# Reshaping an antibody Fv against a DUF507 domain-containing protein

An arginine projects from a helix of the target, a DUF507 domain-containing protein from an Acidobacteriota bacterium, and meets both CDR-H1 and CDR-H2 of the starting antibody. Around it lies a largely helical site rich in charged side chains.

Target: MRLTSDEIEFLSRKIVKTLVAEGKLEVDSQPRVMGDIMKVITDEMSVEDRLNEEVRAVLMQHAAEMERSNMSYTDMFKMLKKKMAKEKGIIL

Starting Fv: VH: EVQLVESGGGLVKPGGSLRLSCAASGYTFTYFFIHWVRQAPGKGLEWIGYIDPENGTTHYNEKFKTRFTISVDKAKNSAYLQMNSLRAEDTAVYYCTRHSPTGWSFAYWGQGTLVTVSS VL: DIQMTQSPSSLSASVGDRVTITCRASEDIDDDLAWYQQKPGKVPKLLIYDADKLQTGVPSRFSGTGSGTDYTLTISSLQPEDVATYFCQQGLRSPYTFGQGTKLEIK

Folding the sequences together gives this model.
Amino acid sequence: MRLTSDEIEFLSRKIVKTLVAEGKLEVDSQPRVMGDIMKVITDEMSVEDRLNEEVRAVLMQHAAEMERSNMSYTDMFKMLKKKMAKEKGIIL
Amino acid sequence: EVQLVESGGGLVKPGGSLRLSCAASGYTFTYFFIHWVRQAPGKGLEWIGYIDPENGTTHYNEKFKTRFTISVDKAKNSAYLQMNSLRAEDTAVYYCTRHSPTGWSFAYWGQGTLVTVSS
Amino acid sequence: DIQMTQSPSSLSASVGDRVTITCRASEDIDDDLAWYQQKPGKVPKLLIYDADKLQTGVPSRFSGTGSGTDYTLTISSLQPEDVATYFCQQGLRSPYTFGQGTKLEIK
């Protein structure tokens, strides 16, 4: 499931506000912590996007082999994506 | 003390471009977001967007996203507002702001820079 | 977008009067509400944050109350230097919208 940038911002702000209200967070800049949380969430969400681009690049490099295989682009994409995700330790 | 100083305002024709600057001092620049807010003459306030200077992450009011771009130069402790395809309704005083250490409210404001879009 | 509606648009009051200004959000903003003062020819100044917390250096005659969608700024005893336009702002979700403003004048 993908979060929009608006949802990431809202969630990150809510996390910081809740932790401060519960006395579990004391920092020099609450917005700095919010910014760090937003970055972590954004980076995690973009991991799959980067993987998809790598998969597309590999399939483009082997376009001739793909045509000879008689396997659909979609099926090849899914299979290669799953293989590359496993190799990189990415959880889909 | 915390200080924000805007510059780069002026007269520009419709369809033109202008880059505003916001020089920040008196605090650790990467610890706080820089927001841009504008106020048309005799009107209310309108939030434009922000940038996180630590990593360059931006967020925009959708109204401006296609025409306005926020950026930073960490070495100069400065933020910028690039405005393209300017229209008469973009005539306003443009402020950069910083929020407080304990919240999202705008505790610090520059003195503003006037942008006039007119033939 | 969350719309912020202030009432009244303008008012006149005498020195020493208790003044109230209201701000209504189009949805629950979870007390994420700020009040700003803008004196003629000056930049906005933060008065109240998180609905009821007084910003450092703001006189104690200013206070904020409210919850949910309805918020109020109160000046307990109006002073001549309080002539300004007052804005509320929600900070819950982008875009961070302001009210239209309330212009306060001395009779």
């Amino acid at each position: 499931m993908r979060l929009t940038s608006d949802e990431i911002e809202f969630l990150s702000r809510k996390i910081v506000k809740t932790l401060v209200a519960e006395g579990k967070l004391e920092v020099d800049s609450q917005p700095r912590v919010m910014g760090d949380i937003m970055k972590v969430i954004t980076d995690e969400m973009s991991v799959e996007d980067r993987l998809n681009e790598e998969v597309r690049a590999v399939l483009m490099q082997h376009a001739a082999e793909m045509e000879r295989s008689n396997m659909s682009y979609t099926d090849m994409f899914k299979m290669l994506k799953k293989k590359m995700a496993k190799e990189k330790g990415i959880i889909l | 003390e915390v200080q924000l100083v805007e510059s780069g305002g002026g007269l520009v024709k419709p369809g033109g471009s202008l880059r505003l600057s916001c020089a920040a001092s008196g605090y650790t620049f990467t610890y706080f977001f820089i927001h841009w807010v504008r106020q048309a003459p005799g009107k209310g306030l309108e939030w434009i967007g922000y940038i996180d200077p630590e990593n360059g992450t931006t967020h925009y009011n959708e109204k401006f996203k296609t025409r306005f771009t926020i950026s930073v130069d960490k070495a100069k402790n400065s933020a910028y507002l690039q405005m393209n395809s300017l229209r008469a309704e973009d005539t306003a005083v443009y402020y950069c702001t910083r929020h407080s250490p304990t919240g999202w409210s705008f505790a610090y404001w520059g003195q503003g820079t006037l942008v006039t879009v007119s033939s | 977008d969350i719309q912020m509606t202030q009432s009244p648009s303008s008012l006149s009051a005498s020195v020493g009067d208790r003044v109230t200004i209201t701000c209504r959000a189009s949805e629950d903003i979870d007390d994420d509400l700020a009040w700003y003062q803008q004196k003629p020819g000056k930049v906005p100044k933060l008065l109240i944050y998180d609905a009821d917390k007084l910003q450092t250096g703001v006189p104690s005659r200013f206070s904020g109350t409210g919850s949910g969608t309805d918020y109020t700024l109160t000046i307990s005893s109006l002073q001549p230097e309080d002539v300004a336009t007052y804005f509320c702002q929600q900070g819950l979700r982008s875009p961070y919208t302001f009210g239209q403003g309330t212009k306060l004048e001395i009779k």

All structures and binding effects here come from computation, not measurement. Antibody residues are marked VH or VL, and numbering is sequential along each chain.

## Mutant 1: VH Glu54Tyr + VL Gly91Tyr

If these changes were made, predicted binding would be essentially untouched. In CDR-H2, VH Tyr54 rests against target Arg32 as the glutamate does, while VL position 91 only grazes target Arg13 with either residue. Neither ring finds a new partner, and the starting design remains the current lead.

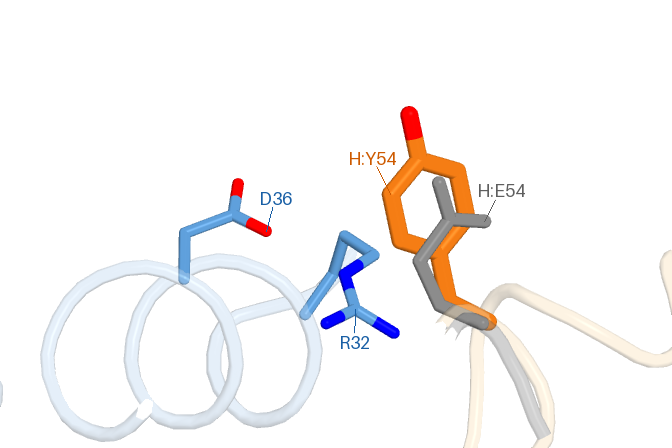
VH Glu54Tyr near target Arg32 and Asp36, with the old side chain gray, the new one orange and target residues blue. Dashes in these pictures mark polar contacts in a single prediction; the discussion ignores those that don't recur across predictions.

## Mutant 2: VL Asp32Gly

Against the current lead, this mutant loses on predicted affinity. VL Asp32, in CDR-L1, forms salt bridges with target Arg13 and Lys17, whereas glycine makes no lasting contact. A new backbone hydrogen bond from VL Leu92 to target Arg13 apparently cannot replace that charge pairing, so the aspartate stays.

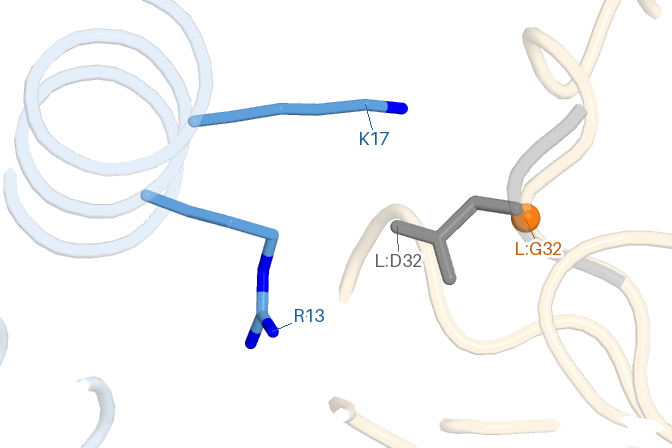
VL Asp32Gly with target Arg13 and Lys17.

## Mutant 3: VH Tyr50Glu + VH Pro101Asn

What this pair produces is far weaker predicted binding, and it is dropped. In the current lead, VH Tyr50 hydrogen-bonds to target Glu9, and VH Pro101 pairs its backbone with that of target Gln30. The mutant cannot be placed reliably, so its contacts are unknown. Repulsion between VH Glu50 and target Glu9 is plausible, as is a loosened CDR-H3.

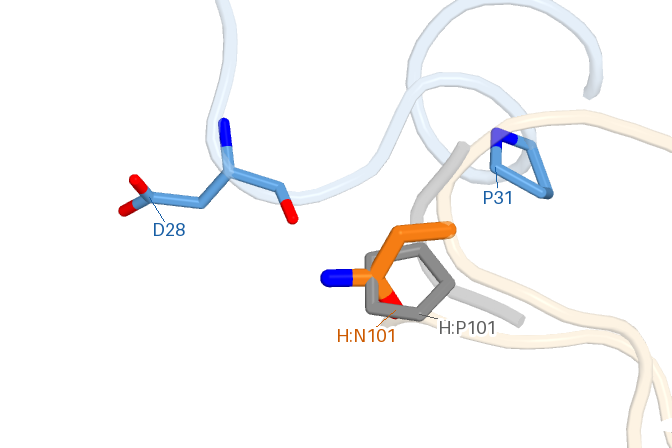
VH Pro101Asn, laid onto the earlier design's pose, with target Asp28 and Pro31.

## Mutant 4: VH Tyr50Phe + VH Gly103Asp

If these changes are made, the Fv is expected to bind far worse. Phenylalanine lacks the hydroxyl that bonds to target Glu9, and aspartate adds bulk and charge where VH Gly103 skims target Pro31. With no trustworthy model of the complex, either could be responsible. Neither is kept.

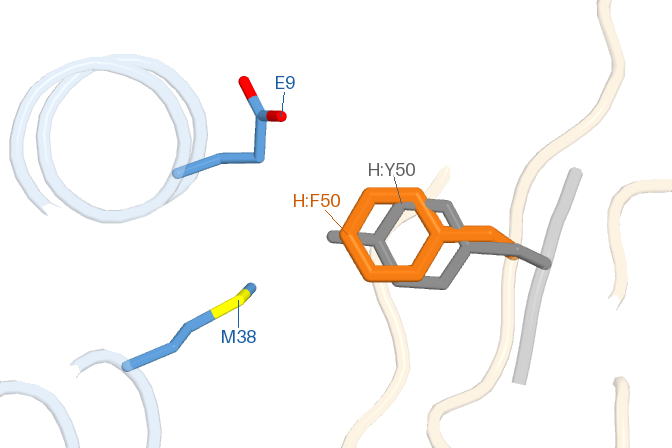
VH Tyr50Phe with target Glu9 and Met38.

## Mutant 5: VH His99Gln

If this change were made, predicted binding would improve. Both histidine and glutamine at this CDR-H3 position lie against target Pro31. The gains appear elsewhere: VH Phe32 also reaches that proline, and the VL Ser94 backbone bonds to target Glu9. The more flexible glutamine may let the loops settle better. This mutant becomes the current lead.

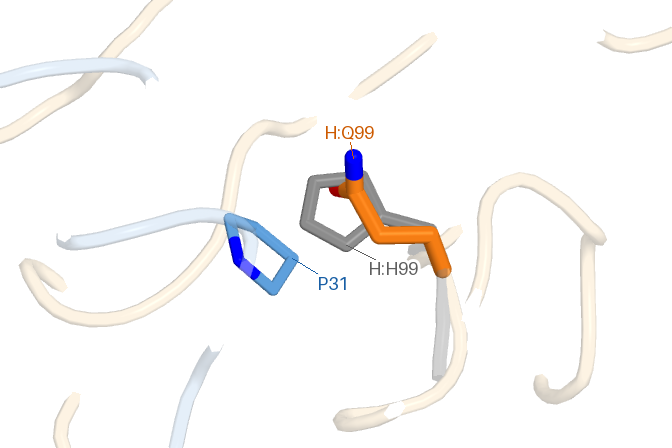
VH His99Gln with target Pro31.

## Mutant 6: VH Gly103Ala + VL Arg93Ser

Against the current lead, this mutant loses heavily on predicted affinity and is discarded. VL Arg93, in CDR-L3, leans on target Phe10, while the shorter serine merely brushes target Arg13. VH Ala103 gives up glycine's faint touch on target Gln30. The contacts gained with VH Gln99 also disappear. Lost packing, an altered CDR-H3 or both could explain the drop.

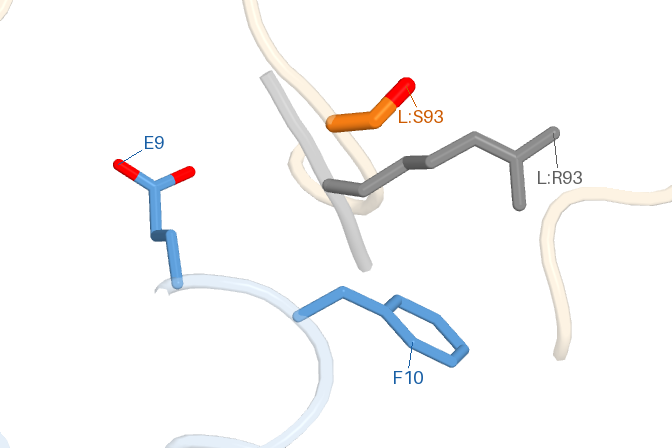
VL Arg93Ser with target Glu9 and Phe10.

## Mutant 7: VH Glu54Lys + VH Thr57Ser

What these CDR-H2 changes produce is tighter predicted binding. VH Lys54 still lies along target Arg32, despite their like charges, and adds a salt bridge to target Asp36. VH Ser57 grazes target Lys39, where threonine has no stable contact. The new bridge is the likelier cause, though it is not isolated, and the VL salt bridges to target Lys17 are lost meanwhile. Both changes join the current lead.

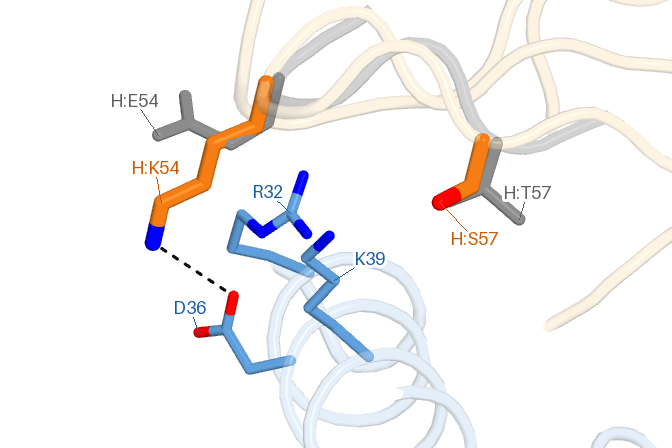
VH Glu54Lys + VH Thr57Ser with target Arg32, Asp36 and Lys39.

## Mutant 8: VH Ser100His + VH Gly103Val

If these changes are made, the Fv is predicted to bind worse. VH His100, like serine, hardly reaches target Pro31, and VH Val103 loses glycine's light contact with target Lys17 and Pro31. The VH Thr102 backbone also releases target Lys17. Extra bulk seems to disturb CDR-H3 without adding packing, and the current lead stands.

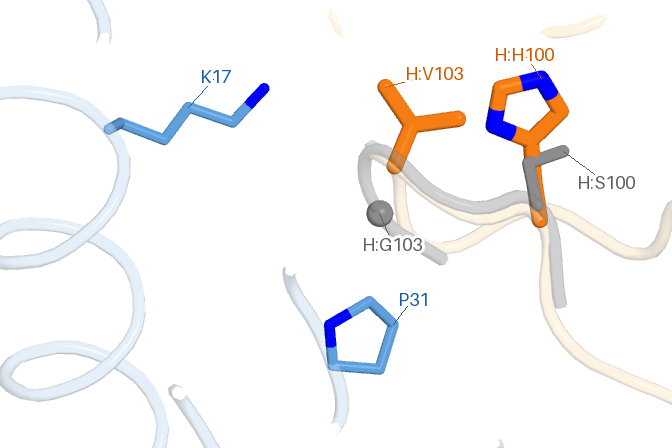
VH Ser100His + VH Gly103Val with target Lys17 and Pro31.

## Mutant 9: VH Tyr31Glu + VH Asn55Tyr

If this pair were introduced, modelled binding would stay about the same. VH Tyr55 keeps asparagine's packing against target Lys39 and adds packing and a hydrogen bond with target Asp36. In CDR-H1, VH Glu31 retains the backbone bond to target Ser29 but shifts its packing from there to target Arg32. Gains and losses may cancel, and the pair is not carried forward.

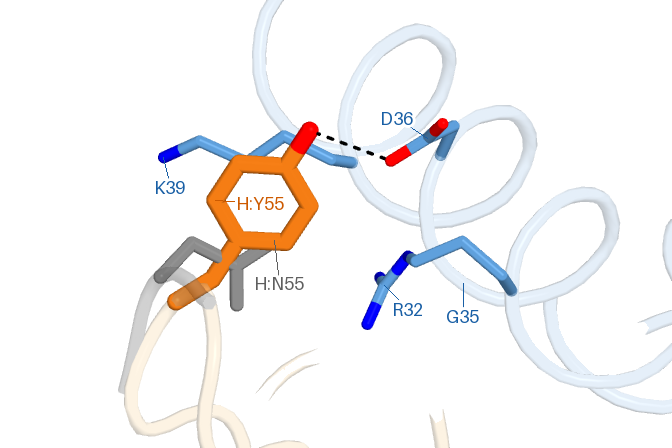
VH Asn55Tyr with target Arg32, Gly35, Asp36 and Lys39.

## Mutant 10: VH Asn55Tyr + VH Trp104Gln

Against the current lead, this mutant wins on predicted affinity and takes its place. VH Tyr55 again engages target Asp36 and Lys39. VH Gln104 gives up tryptophan's packing against target Arg13 and only skims target Met34, while the VH Thr102 backbone now bonds to that arginine. Since mutant 9 shares the tyrosine, either removing the bulky tryptophan helps here or VH Glu31 masks a benefit there.

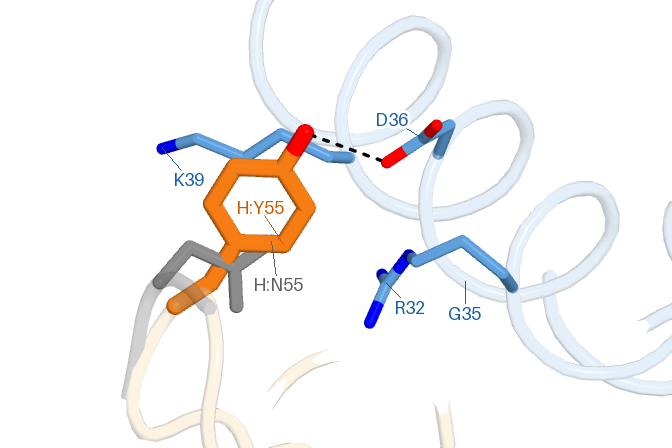
VH Asn55Tyr among target Arg32, Gly35, Asp36 and Lys39.

## Mutant 11: VH Phe32Gln + VH Tyr50Phe

This combination produces weaker predicted binding and is set aside. VH Gln32 replaces packing against target Ser29 with a hydrogen bond. VH Phe50 still touches target Glu9 but cannot hydrogen-bond to it, and VH Thr102 loses target Arg13 and Gln30. Either the missing ring or the missing hydroxyl could be costly.

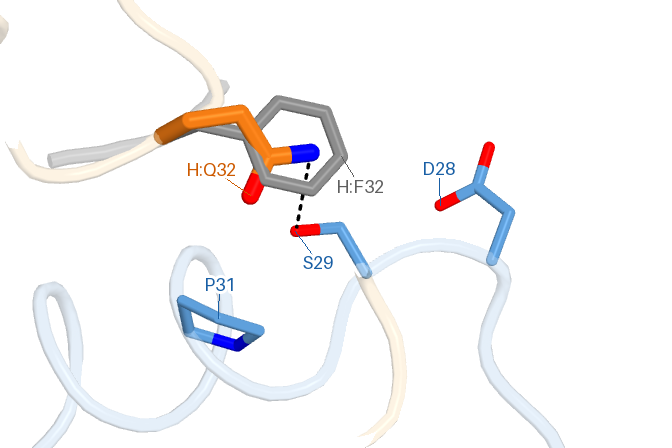
VH Phe32Gln with target Asp28, Ser29 and Pro31.

## Mutant 12: VH Phe32Pro

If this change is made, the Fv is expected to bind worse. Proline abandons the packing against target Ser29 and scarcely meets target Arg32. The neighboring VH Tyr31 loses its backbone bond to that serine, suggesting that proline distorts CDR-H1. Phenylalanine stays.

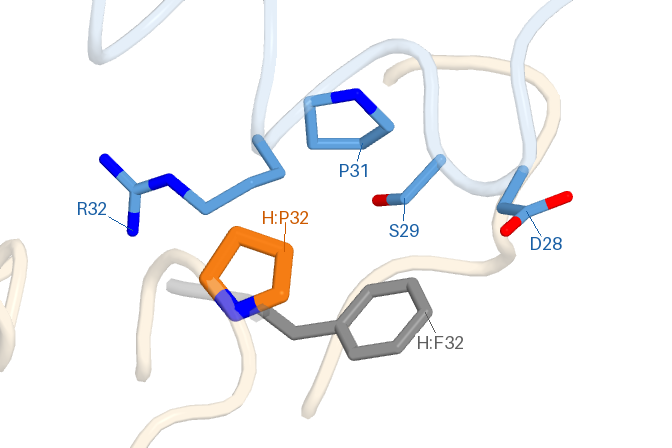
VH Phe32Pro with target Asp28, Ser29, Pro31 and Arg32.

## Mutant 13: VL Ser94Tyr + VL Tyr96Trp

If these CDR-L3 changes were made, predicted binding would be compromised. Both original residues hydrogen-bond to target Glu9. VL Tyr94 only rests against it, and VL Trp96 has no persistent contact. The larger side chains probably cannot position their donors around the carboxylate, and neither is adopted.

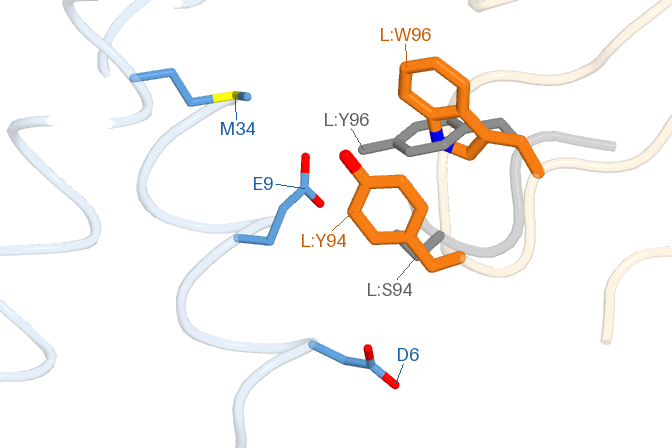
VL Ser94Tyr + VL Tyr96Trp with target Asp6, Glu9 and Met34.

## Mutant 14: VL Asp30Ser

Against the current lead, this mutant roughly ties on predicted affinity and is not retained. Serine forfeits the salt bridges to target Lys14 and Lys17 but keeps the backbone bond to the latter. These bridges apparently contribute little, unlike those of VL Asp32.

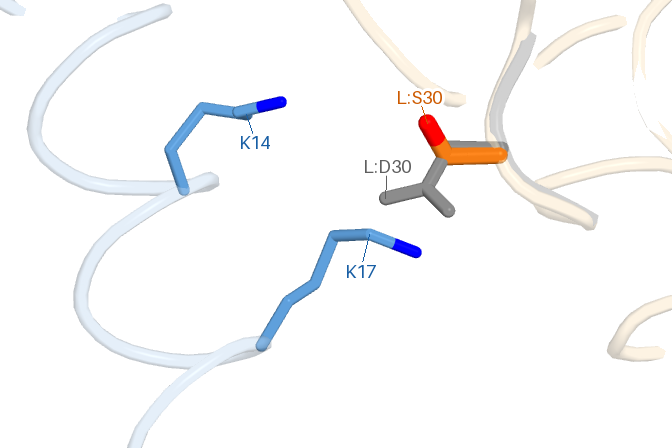
VL Asp30Ser with target Lys14 and Lys17.

## Mutant 15: VH Gln99Ile

What this change produces is weaker computed binding. Isoleucine still contacts target Pro31, but VH Thr102 loses target Arg13 and Gln30, and VH Tyr55 no longer packs against target Asp36. The branched, nonpolar side chain may shift the loops, so glutamine remains.

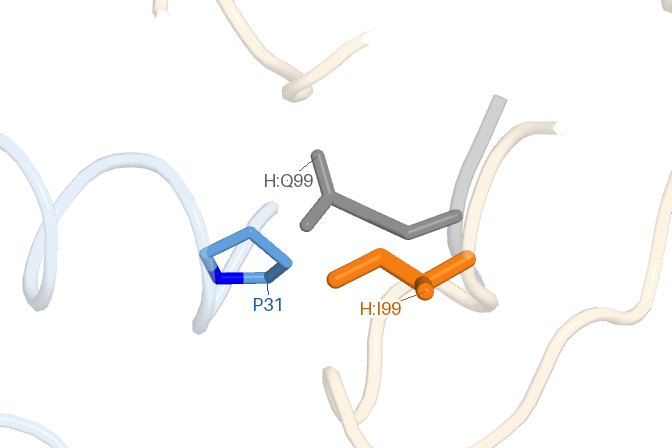
VH Gln99Ile with target Pro31.

## Mutant 16: VH Phe32Val + VL Asp30Pro

If these changes are made, the Fv is predicted to bind worse. VH Val32 contacts target Pro31 instead of Ser29. VL Pro30 loses target Lys14 and Lys17, including the backbone bond that serine preserves, although VL Asp50 picks up Lys17. The bond from VH Tyr50 to target Glu9 also breaks. Either change could be responsible, and neither is kept.

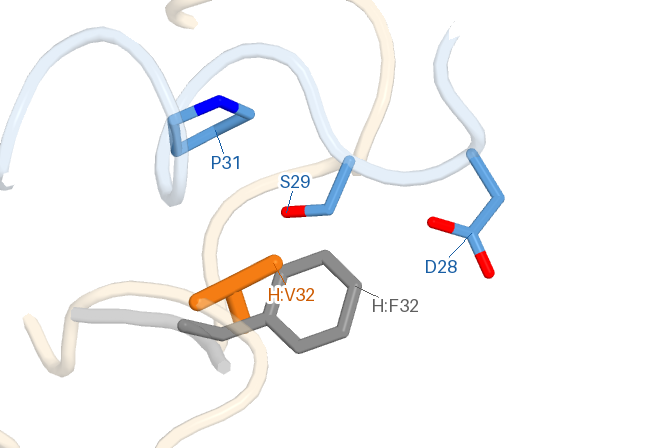
VH Phe32Val with target Asp28, Ser29 and Pro31.

## The final design

The best design is mutant 10, carrying VH Glu54Lys + Asn55Tyr + Thr57Ser + His99Gln + Trp104Gln with VL unchanged. It is predicted to bind far better than the starting Fv, through a confidently modelled interface.

Final Fv: VH: EVQLVESGGGLVKPGGSLRLSCAASGYTFTYFFIHWVRQAPGKGLEWIGYIDPKYGSTHYNEKFKTRFTISVDKAKNSAYLQMNSLRAEDTAVYYCTRQSPTGQSFAYWGQGTLVTVSS VL: DIQMTQSPSSLSASVGDRVTITCRASEDIDDDLAWYQQKPGKVPKLLIYDADKLQTGVPSRFSGTGSGTDYTLTISSLQPEDVATYFCQQGLRSPYTFGQGTKLEIK

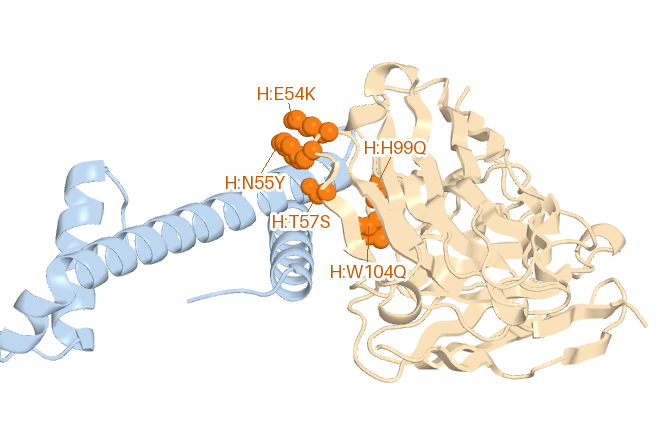
The final complex, with the target pale blue, the Fv pale orange and side chains that differ from the start as orange spheres.

## What this target wants from a binder

The predictions favor hydrogen-bond donors around target Glu9, supplied by VH Tyr50, VL Ser94 and VL Tyr96, and an acid at VL 32 facing target Arg13 and Lys17. They also favor VH Lys54 and Tyr55 reaching target Asp36, though each arrives with a partner change. VH Asp52 pairs with target Arg32 but is never varied.

For packing, they favor phenylalanine at VH 32 against target Ser29, glutamine over histidine or isoleucine at VH 99 against target Pro31, and probably a long side chain at VL 93 over target Phe10. The charge at VL 30 and the tryptophan at VH 104 appear dispensable.

The predictions argue against proline at VH 32 and glycine at VL 32. On evidence from paired changes only, they also discourage removing the VH Tyr50 hydroxyl, enlarging VL 94 and 96, or giving VH Gly103 a side chain.